# Reading a nanobody's interface with a Filifactor alocis protein

The target, a PF08974 domain protein from Filifactor alocis: MGIIANYNYLSNKDLKELKTFYSEKNEAFKETEEVNSDVKISLDLDKMWDVLHFVLTGTSGSEPIKNNPLSEAILGVTFIEEVEEFLSYTEKVRIQDIVSALRHFDIETAMETFSMKECQIANLYPDIWNDKEETDEIKEELTDYFYKLKDFYQKILEVNGNVTITIC

The starting binder, a 117-residue nanobody: QVQLQESGGGLVEAGGSLRLSCLGSGLLSDFLIMGWFRQAPGKEREFVASILNRKDYTNYADSVKGRFTISRDNAKNTVYLQMSSLKPEDTAVYYCAGFSRSGRIVWGQGTQVTVSS

Here is the predicted structure of the unmutated complex.
Amino acid sequence: MGIIANYNYLSNKDLKELKTFYSEKNEAFKETEEVNSDVKISLDLDKMWDVLHFVLTGTSGSEPIKNNPLSEAILGVTFIEEVEEFLSYTEKVRIQDIVSALRHFDIETAMETFSMKECQIANLYPDIWNDKEETDEIKEELTDYFYKLKDFYQKILEVNGNVTITIC
Amino acid sequence: QVQLQESGGGLVEAGGSLRLSCLGSGLLSDFLIMGWFRQAPGKEREFVASILNRKDYTNYADSVKGRFTISRDNAKNTVYLQMSSLKPEDTAVYYCAGFSRSGRIVWGQGTQVTVSS
Repeated sequence: MGIIANYNYLSNKDLKELKTFYSEKNEAFKETEEVNSDVKISLDLDKMWDVLHFVLTGTSGSEPIKNNPLSEAILGVTFIEEVEEFLSYTEKVRIQDIVSALRHFDIETAMETFSMKECQIANLYPDIWNDKEETDEIKEELTDYFYKLKDFYQKILEVNGNVTITIC
Repeated sequence: QVQLQESGGGLVEAGGSLRLSCLGSGLLSDFLIMGWFRQAPGKEREFVASILNRKDYTNYADSVKGRFTISRDNAKNTVYLQMSSLKPEDTAVYYCAGFSRSGRIVWGQGTQVTVSS
């Protein structure tokens, strides 16, 4: 129906296994930390991942920005390009930087300058930018999703977790 | 909740062949990456082979290259591991695994392969 972005906690064990799926050689790490699979931290950004990336970085989420923690918050750090669907992961060492960047971003100020026309010109997914009467509701949704995104990464940081992202 | 179930294990003489099957209780299209792992007694689980959604992308452990072939049949909702030129060192419990779009790895229960000399 739509292209939906999902964010999930990724344990060290599952990260190791994920890396070995597409590459024979990852050195076996003897991780002393054992993360129980009972941990469930997830976020569904629905279809708003592209416009939220645009609000955070000024560019469409179709083009990840390298070494930009705001872009990485939406799209991830390491991409598995051999899969047809979008799949990425972010290792725990980067999570604190992402949390810090989200904490310093002022979504309220960003929404004061939010423009449906700019979204249309940028050809952002989904194509909803012609309906000017929806502007205030879209701004409210974006603000809500932004805070959910901050909360998601804060919870990941608290459990010293990794993140996997699928957009499909 | 998708579950994976292996079949096709058993006892085979060295030099022989065996085909393992991995059937999903749900849609295998929910898995972005599928693979086989094995675990011999007293050893850590090791990677054997993987196949991504794109059938042209497969990966093999050095120890099985040229002898094992992984394949995927989406119409039958099944992943296969064709094993040939089997050696006693291939004796292990073989596990099917999949990395789902929900960000989780799902493991099968395992099937025993025993290669006798």

The site spans the target's helical stretch from Lys13 to Ser23, strands bearing Asn8, Leu87, Thr164 and Thr166, and an acidic loop from Glu81 to Glu85. Numbering is sequential along each chain, not by an antibody scheme. Every structure and effect on binding here is computed, not measured. Each variant changes the binder and is compared with the current lead, initially the starting design.

## CDR3 over the helix and strands

Q: How would you characterise phenylalanine 99 to leucine with serine 100 to threonine?

A: Neutral: predicted binding is about the same, so the lead stays. Leu99 keeps the target's Leu18 and Leu87 but loses Phe21 and Thr164, while Thr100 only grazes Thr166. Keeping a hydrophobic side chain at 99 may be enough.

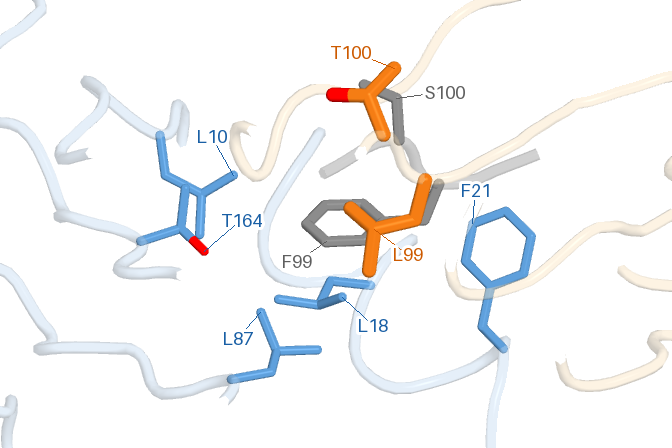
Phenylalanine 99 to leucine and serine 100 to threonine near target Leu18, Phe21 and Leu87, with old side chains gray, new ones orange and target residues blue. Only one of the repeated predictions is pictured each time, with dashes for its possible hydrogen bonds; the description keeps to bonds found in a majority of the models.

## CDR1, CDR2 and the acidic loop

Q: Is leucine 32 to serine a gain-of-affinity replacement?

A: No, predicted affinity is essentially unchanged, and it is not kept. Leu32 rests against the target's Val83, Glu85 and Leu87. Serine gives up Leu87 but hydrogen-bonds to Glu85, plausibly an even trade.

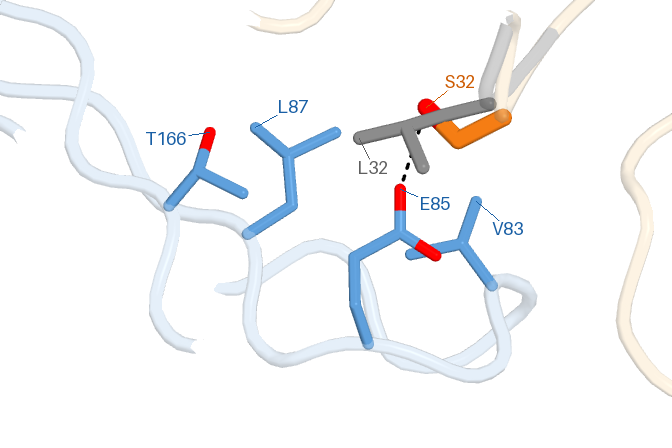
Leucine 32 to serine beside target Val83, Glu85 and Leu87.

Q: What does leucine 52 to glycine do to affinity?

A: Nothing meaningful in the prediction; the lead stands. Leucine's packing against the target's Tyr22, Glu82 and Val83 dwindles to a brush with Glu82, so it appears dispensable.

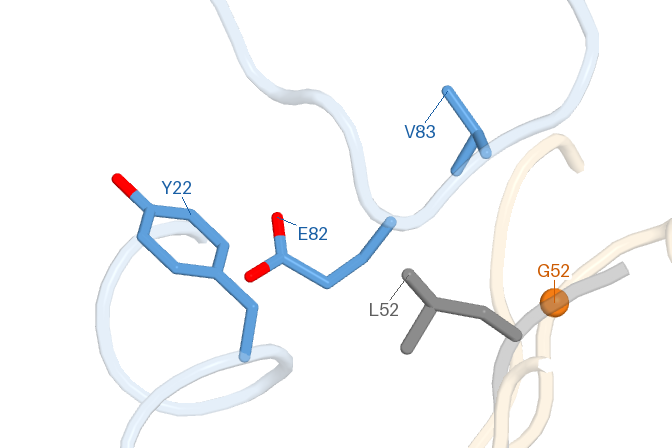
Leucine 52 to glycine beside target Tyr22, Glu82 and Val83.

## Glycines and the CDR3 loop

Q: With glycine 98 to arginine and glycine 103 to serine, is binding tightened or loosened?

A: Loosened, by prediction, so both are dropped. Gly98 lies close to the target's Phe21, and Gly103 to its strands around Asn8 and Thr164. The variant cannot be placed reliably on the target, leaving the cause open.

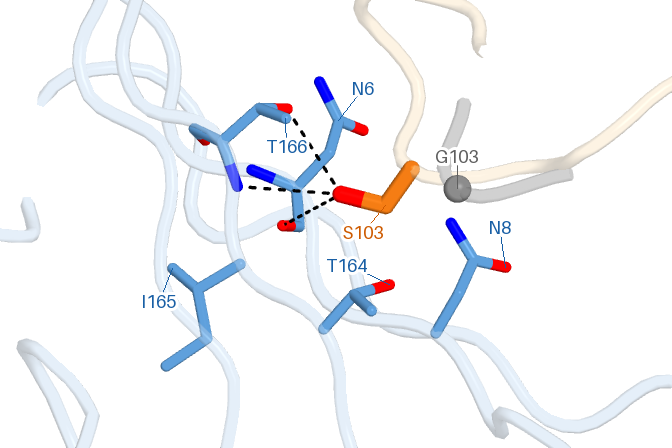
Glycine 103 to serine near target Asn8 and Thr164.

Q: Would I regret ordering glycine 35 to tyrosine with glycine 98 to glutamate?

A: Probably; predicted binding is far worse, and the lead stays. Both glycines skim the target's Phe21. Bulk or charge beside that ring could be costly, but there is no dependable bound structure to check.

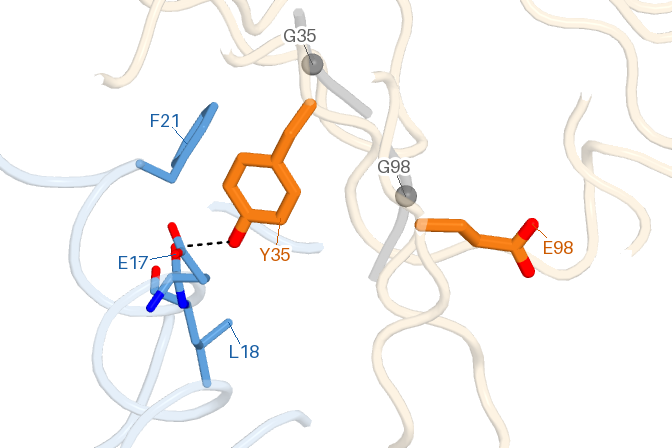
Glycine 35 to tyrosine and glycine 98 to glutamate near target Phe21.

Q: How would you characterise glycine 35 to arginine with arginine 101 to threonine?

A: Strongly unfavourable for predicted binding; neither is kept. Threonine cannot reproduce Arg101's salt bridge to the target's Glu85, and position 35 again gains bulk near Phe21. Either could matter, as the binding arrangement is uncertain.

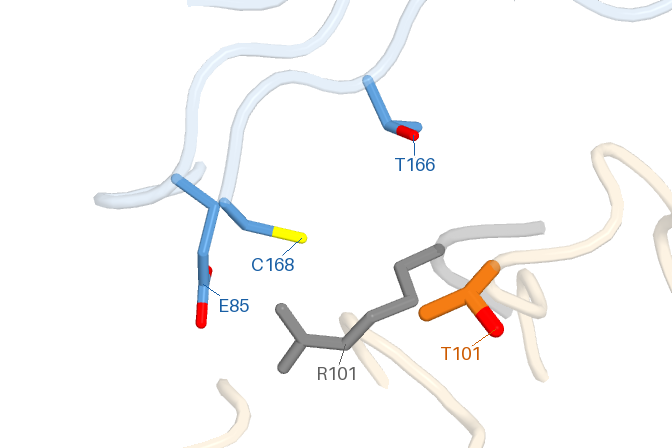
Arginine 101 to threonine near target Glu85, Thr166 and Cys168.

Q: Does serine 102 to leucine with isoleucine 105 to phenylalanine gain affinity?

A: Yes, predicted affinity improves greatly, and this becomes the current lead. Leu102 keeps the backbone hydrogen bond to the target's Asn8. Phe105 retains Asp14, Glu17 and Phe21 and also reaches Leu18, perhaps filling the helix surface better. The binder's Gly103 and Arg104 gain hydrogen bonds to target Thr164 and Asn8, respectively. Neither replacement can be credited alone.

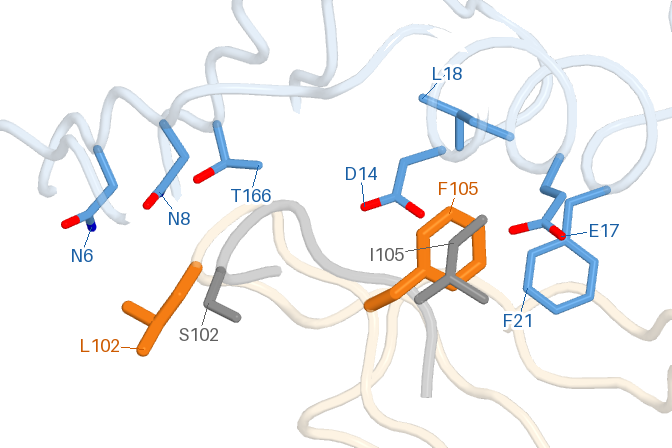
Serine 102 to leucine and isoleucine 105 to phenylalanine near target Asn8, Leu18 and Phe21.

Q: What does arginine 101 to lysine do to affinity?

A: Predicted affinity holds steady, and arginine stays. Lysine keeps the backbone hydrogen bond to the target's Thr166 and the packing against Cys168. It loses the Glu85 salt bridge, which therefore seems inessential here.

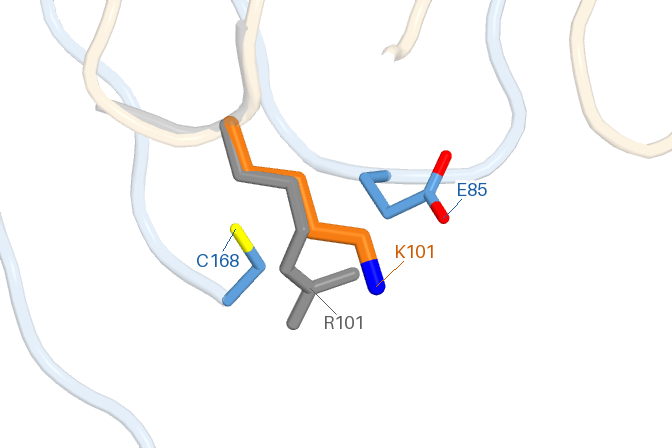
Arginine 101 to lysine beside target Glu85 and Cys168.

## Across the three CDRs

Q: Do leucine 32 to tryptophan and serine 50 to arginine tighten or loosen binding?

A: They loosen it sharply in the prediction and are discarded. Leu32 sits against the target's acidic loop, and Ser50 hydrogen-bonds to the backbone of its Phe21. Much larger residues may crowd either spot, though no trustworthy complex emerges to show it.

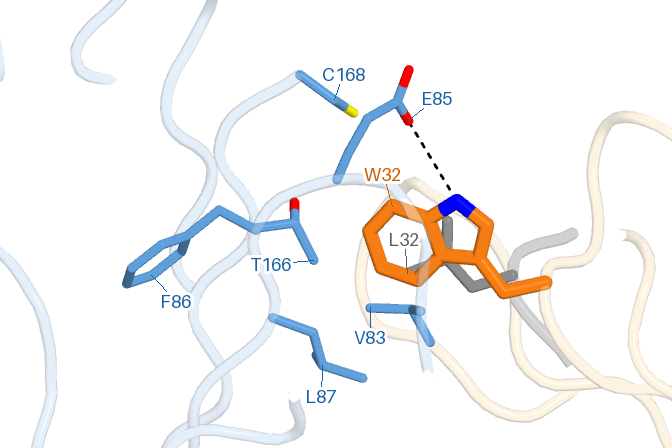
Leucine 32 to tryptophan near target Val83, Glu85 and Leu87.

Q: Would I regret ordering asparagine 59 to serine with phenylalanine 99 to glutamine?

A: Probably; predicted binding falls steeply, so the lead stands. Ser59 hardly reaches the target's Ser23, where asparagine packs. Gln99 hydrogen-bonds to target Tyr22 and Thr164 but abandons Leu18 and Phe21. Since leucine is tolerated at 99, polarity in this hydrophobic patch is a reasonable suspect.

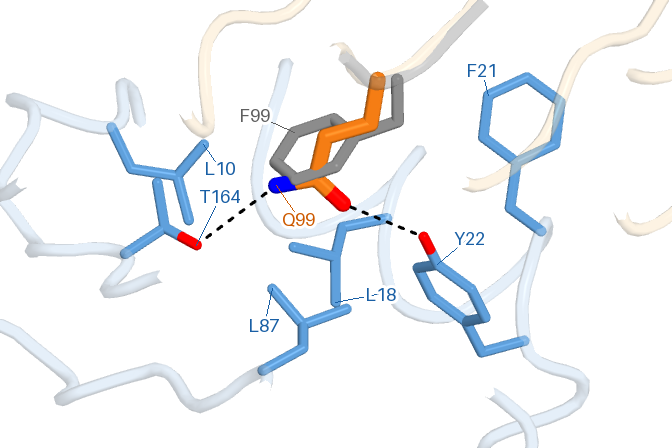
Phenylalanine 99 to glutamine among target Leu18, Phe21, Tyr22 and Thr164.

Q: How would you characterise arginine 54 to histidine with glycine 103 to aspartate?

A: Strongly unfavourable for predicted binding; both are dropped. His54 extends arginine's contact with target Glu84 to Glu82 and Val83. Asp103 swaps glycine's backbone bond to target Thr164 for side-chain bonds to Asn8 and Thr164, while the binder's Arg104 loses Asn8. The added contacts do not explain the decline; burying aspartate's charge might.

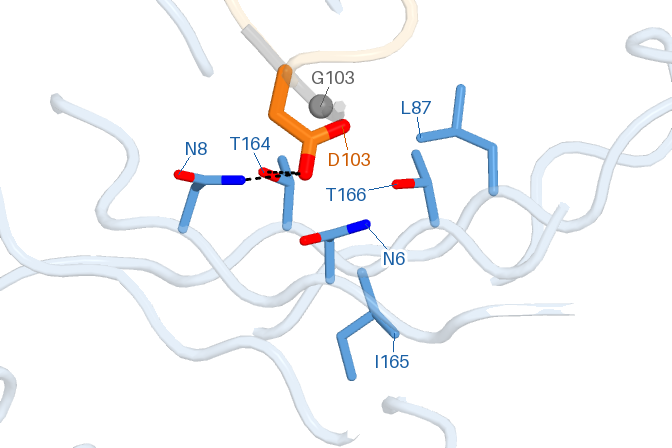
Glycine 103 to aspartate near target Asn8 and Thr164.

## CDR3 and its neighbours

Q: Is arginine 104 to leucine a gain-of-affinity replacement?

A: Yes, predicted affinity improves, making this the current lead. Leucine gives up arginine's hydrogen bond to the target's Asn8 but still packs there, and the binder's Leu102 now reaches target Asn6. Nonpolar cover may suit this strand better.

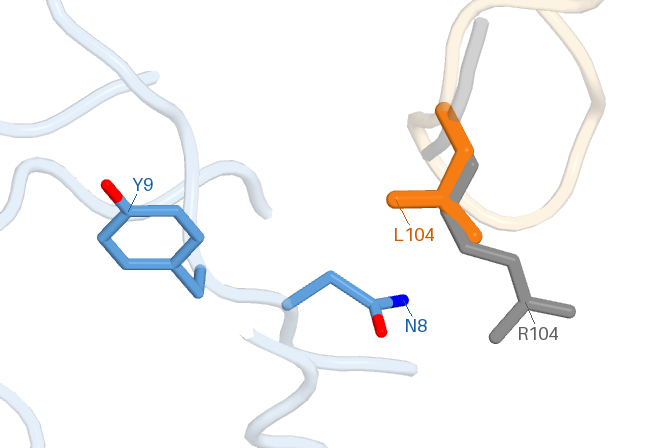
Arginine 104 to leucine beside target Asn8 and Tyr9.

Q: What does alanine 97 to tryptophan do to affinity?

A: It lowers predicted affinity greatly, so alanine stays. Ala97 lightly touches the target's Phe21, whereas tryptophan finds no stable contact, and the binder's Phe99 loses Phe21 too. The bulk probably disturbs packing around that ring.

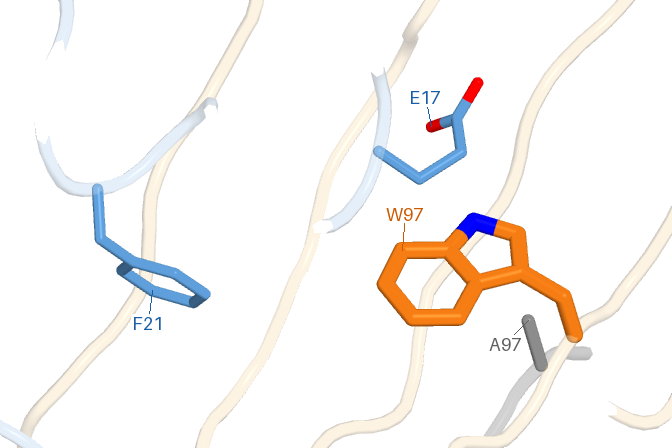
Alanine 97 to tryptophan near target Glu17 and Phe21.

Q: With asparagine 53 to tryptophan and phenylalanine 105 to tyrosine, is binding tightened or loosened?

A: Much loosened, by prediction; neither is kept. Trp53 forfeits asparagine's hydrogen bonds to the target's Glu85 and Glu84 backbone. Tyr105 keeps phenylalanine's packing and adds bonds to the backbone of target Glu17 and Leu18. The loss at 53 is the more visible, but a buried hydroxyl could also cost.

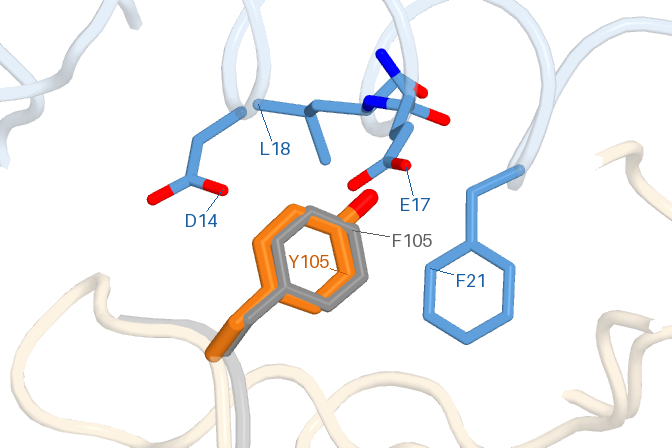
Phenylalanine 105 to tyrosine against target Glu17, Leu18 and Phe21.

Q: Would I regret ordering glycine 98 to methionine with leucine 104 to histidine?

A: Probably; predicted binding worsens, and the lead stays. Like glycine, Met98 only grazes the target's Phe21. His104 loses most of leucine's contact with target Asn8, and the binder's Leu102 leaves Asn6, suggesting poorer cover of the strand.

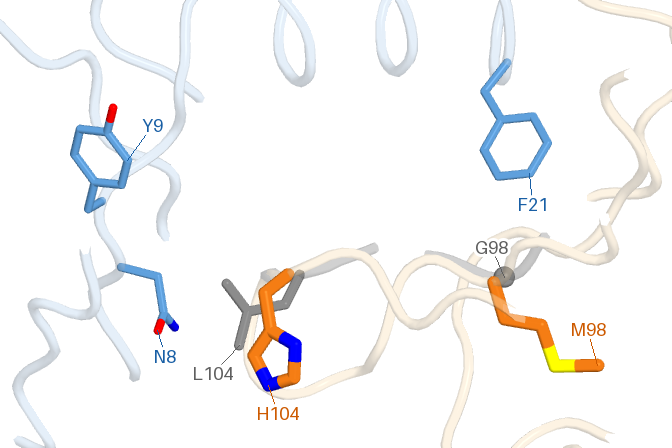
Glycine 98 to methionine and leucine 104 to histidine near target Phe21 and Asn8.

Q: How would you characterise phenylalanine 105 to glutamine?

A: Strongly unfavourable for predicted binding, so phenylalanine stays. Glutamine loses the target's Leu18 and merely skims Asp14, Glu17 and Phe21. The binder's Phe99 also loses Phe21, and Gly103 its bond to Thr164, so the ring seems to brace the wider loop.

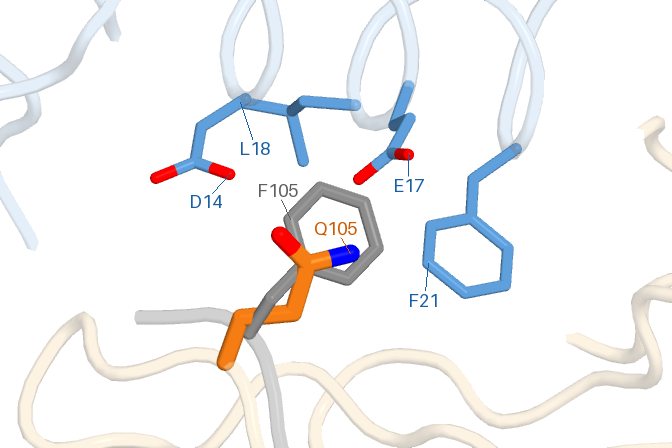
Phenylalanine 105 to glutamine beside target Asp14, Glu17, Leu18 and Phe21.

Q: Is phenylalanine 105 to arginine a gain-of-affinity replacement?

A: No, predicted affinity drops sharply, and the lead stands. Arginine forms salt bridges with the target's Asp14 and Glu17 but loses Leu18 and Phe21. Charge pairing apparently cannot replace hydrophobic packing here.

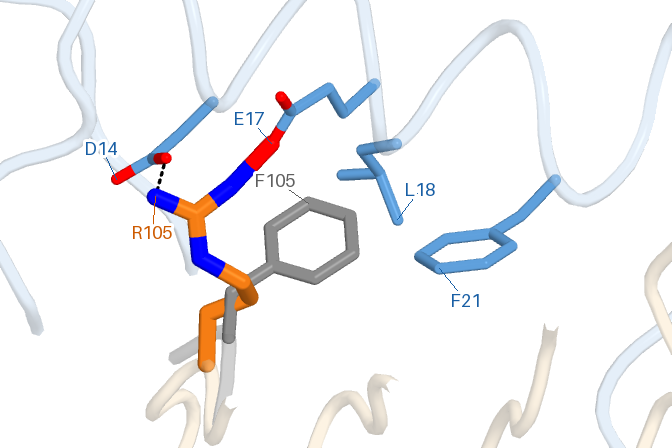
Phenylalanine 105 to arginine beside target Asp14, Glu17, Leu18 and Phe21.

Q: What do glycine 98 to isoleucine and arginine 101 to lysine do to affinity?

A: They raise predicted affinity, and both are kept. Ile98 only brushes the target's Phe21, as glycine does, and Lys101 retains arginine's contacts with target Glu85, Thr166 and Cys168, so the contacts do not explain the gain. Lysine alone is neutral in an earlier lead, which tentatively points to isoleucine, whose branched side chain might stiffen CDR3.

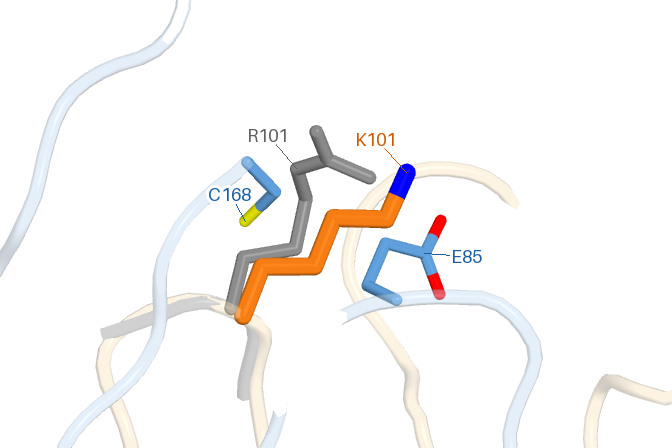
Arginine 101 to lysine beside target Glu85 and Cys168.

## The whole interface

The best design overall carries Ile98, Lys101, Leu102, Leu104 and Phe105: QVQLQESGGGLVEAGGSLRLSCLGSGLLSDFLIMGWFRQAPGKEREFVASILNRKDYTNYADSVKGRFTISRDNAKNTVYLQMSSLKPEDTAVYYCAIFSKLGLFVWGQGTQVTVSS

Its interface is modelled with confidence, and it is predicted to bind far better than the starting design.

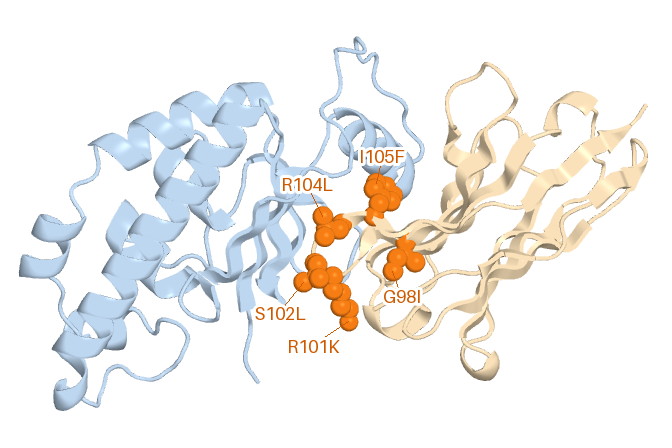
The final complex, with the target pale blue, the binder pale orange and changed side chains as orange spheres.

The predictions favour hydrophobic packing around the target's Leu18 and Phe21, supplied by phenylalanine at binder position 105 and phenylalanine or leucine at 99. Along the target's strands, they favour Leu102 and Leu104 over Asn6 and Asn8, with backbone hydrogen bonds from binder positions 101 to 103. Near the target's Glu85, the favoured designs keep Asn53 and a basic residue at 101. Binder positions 32 and 52 tolerate smaller side chains, and isoleucine is the only replacement at 98 found in an improved variant.

The predictions argue most clearly against glutamine or arginine at 105 and tryptophan at 97. Less certainly, since the evidence comes from paired replacements, they favour keeping binder positions 35, 50 and 103 small and 99 nonpolar. Avoid giving up packing around the target's Phe21 for extra hydrogen bonds or salt bridges.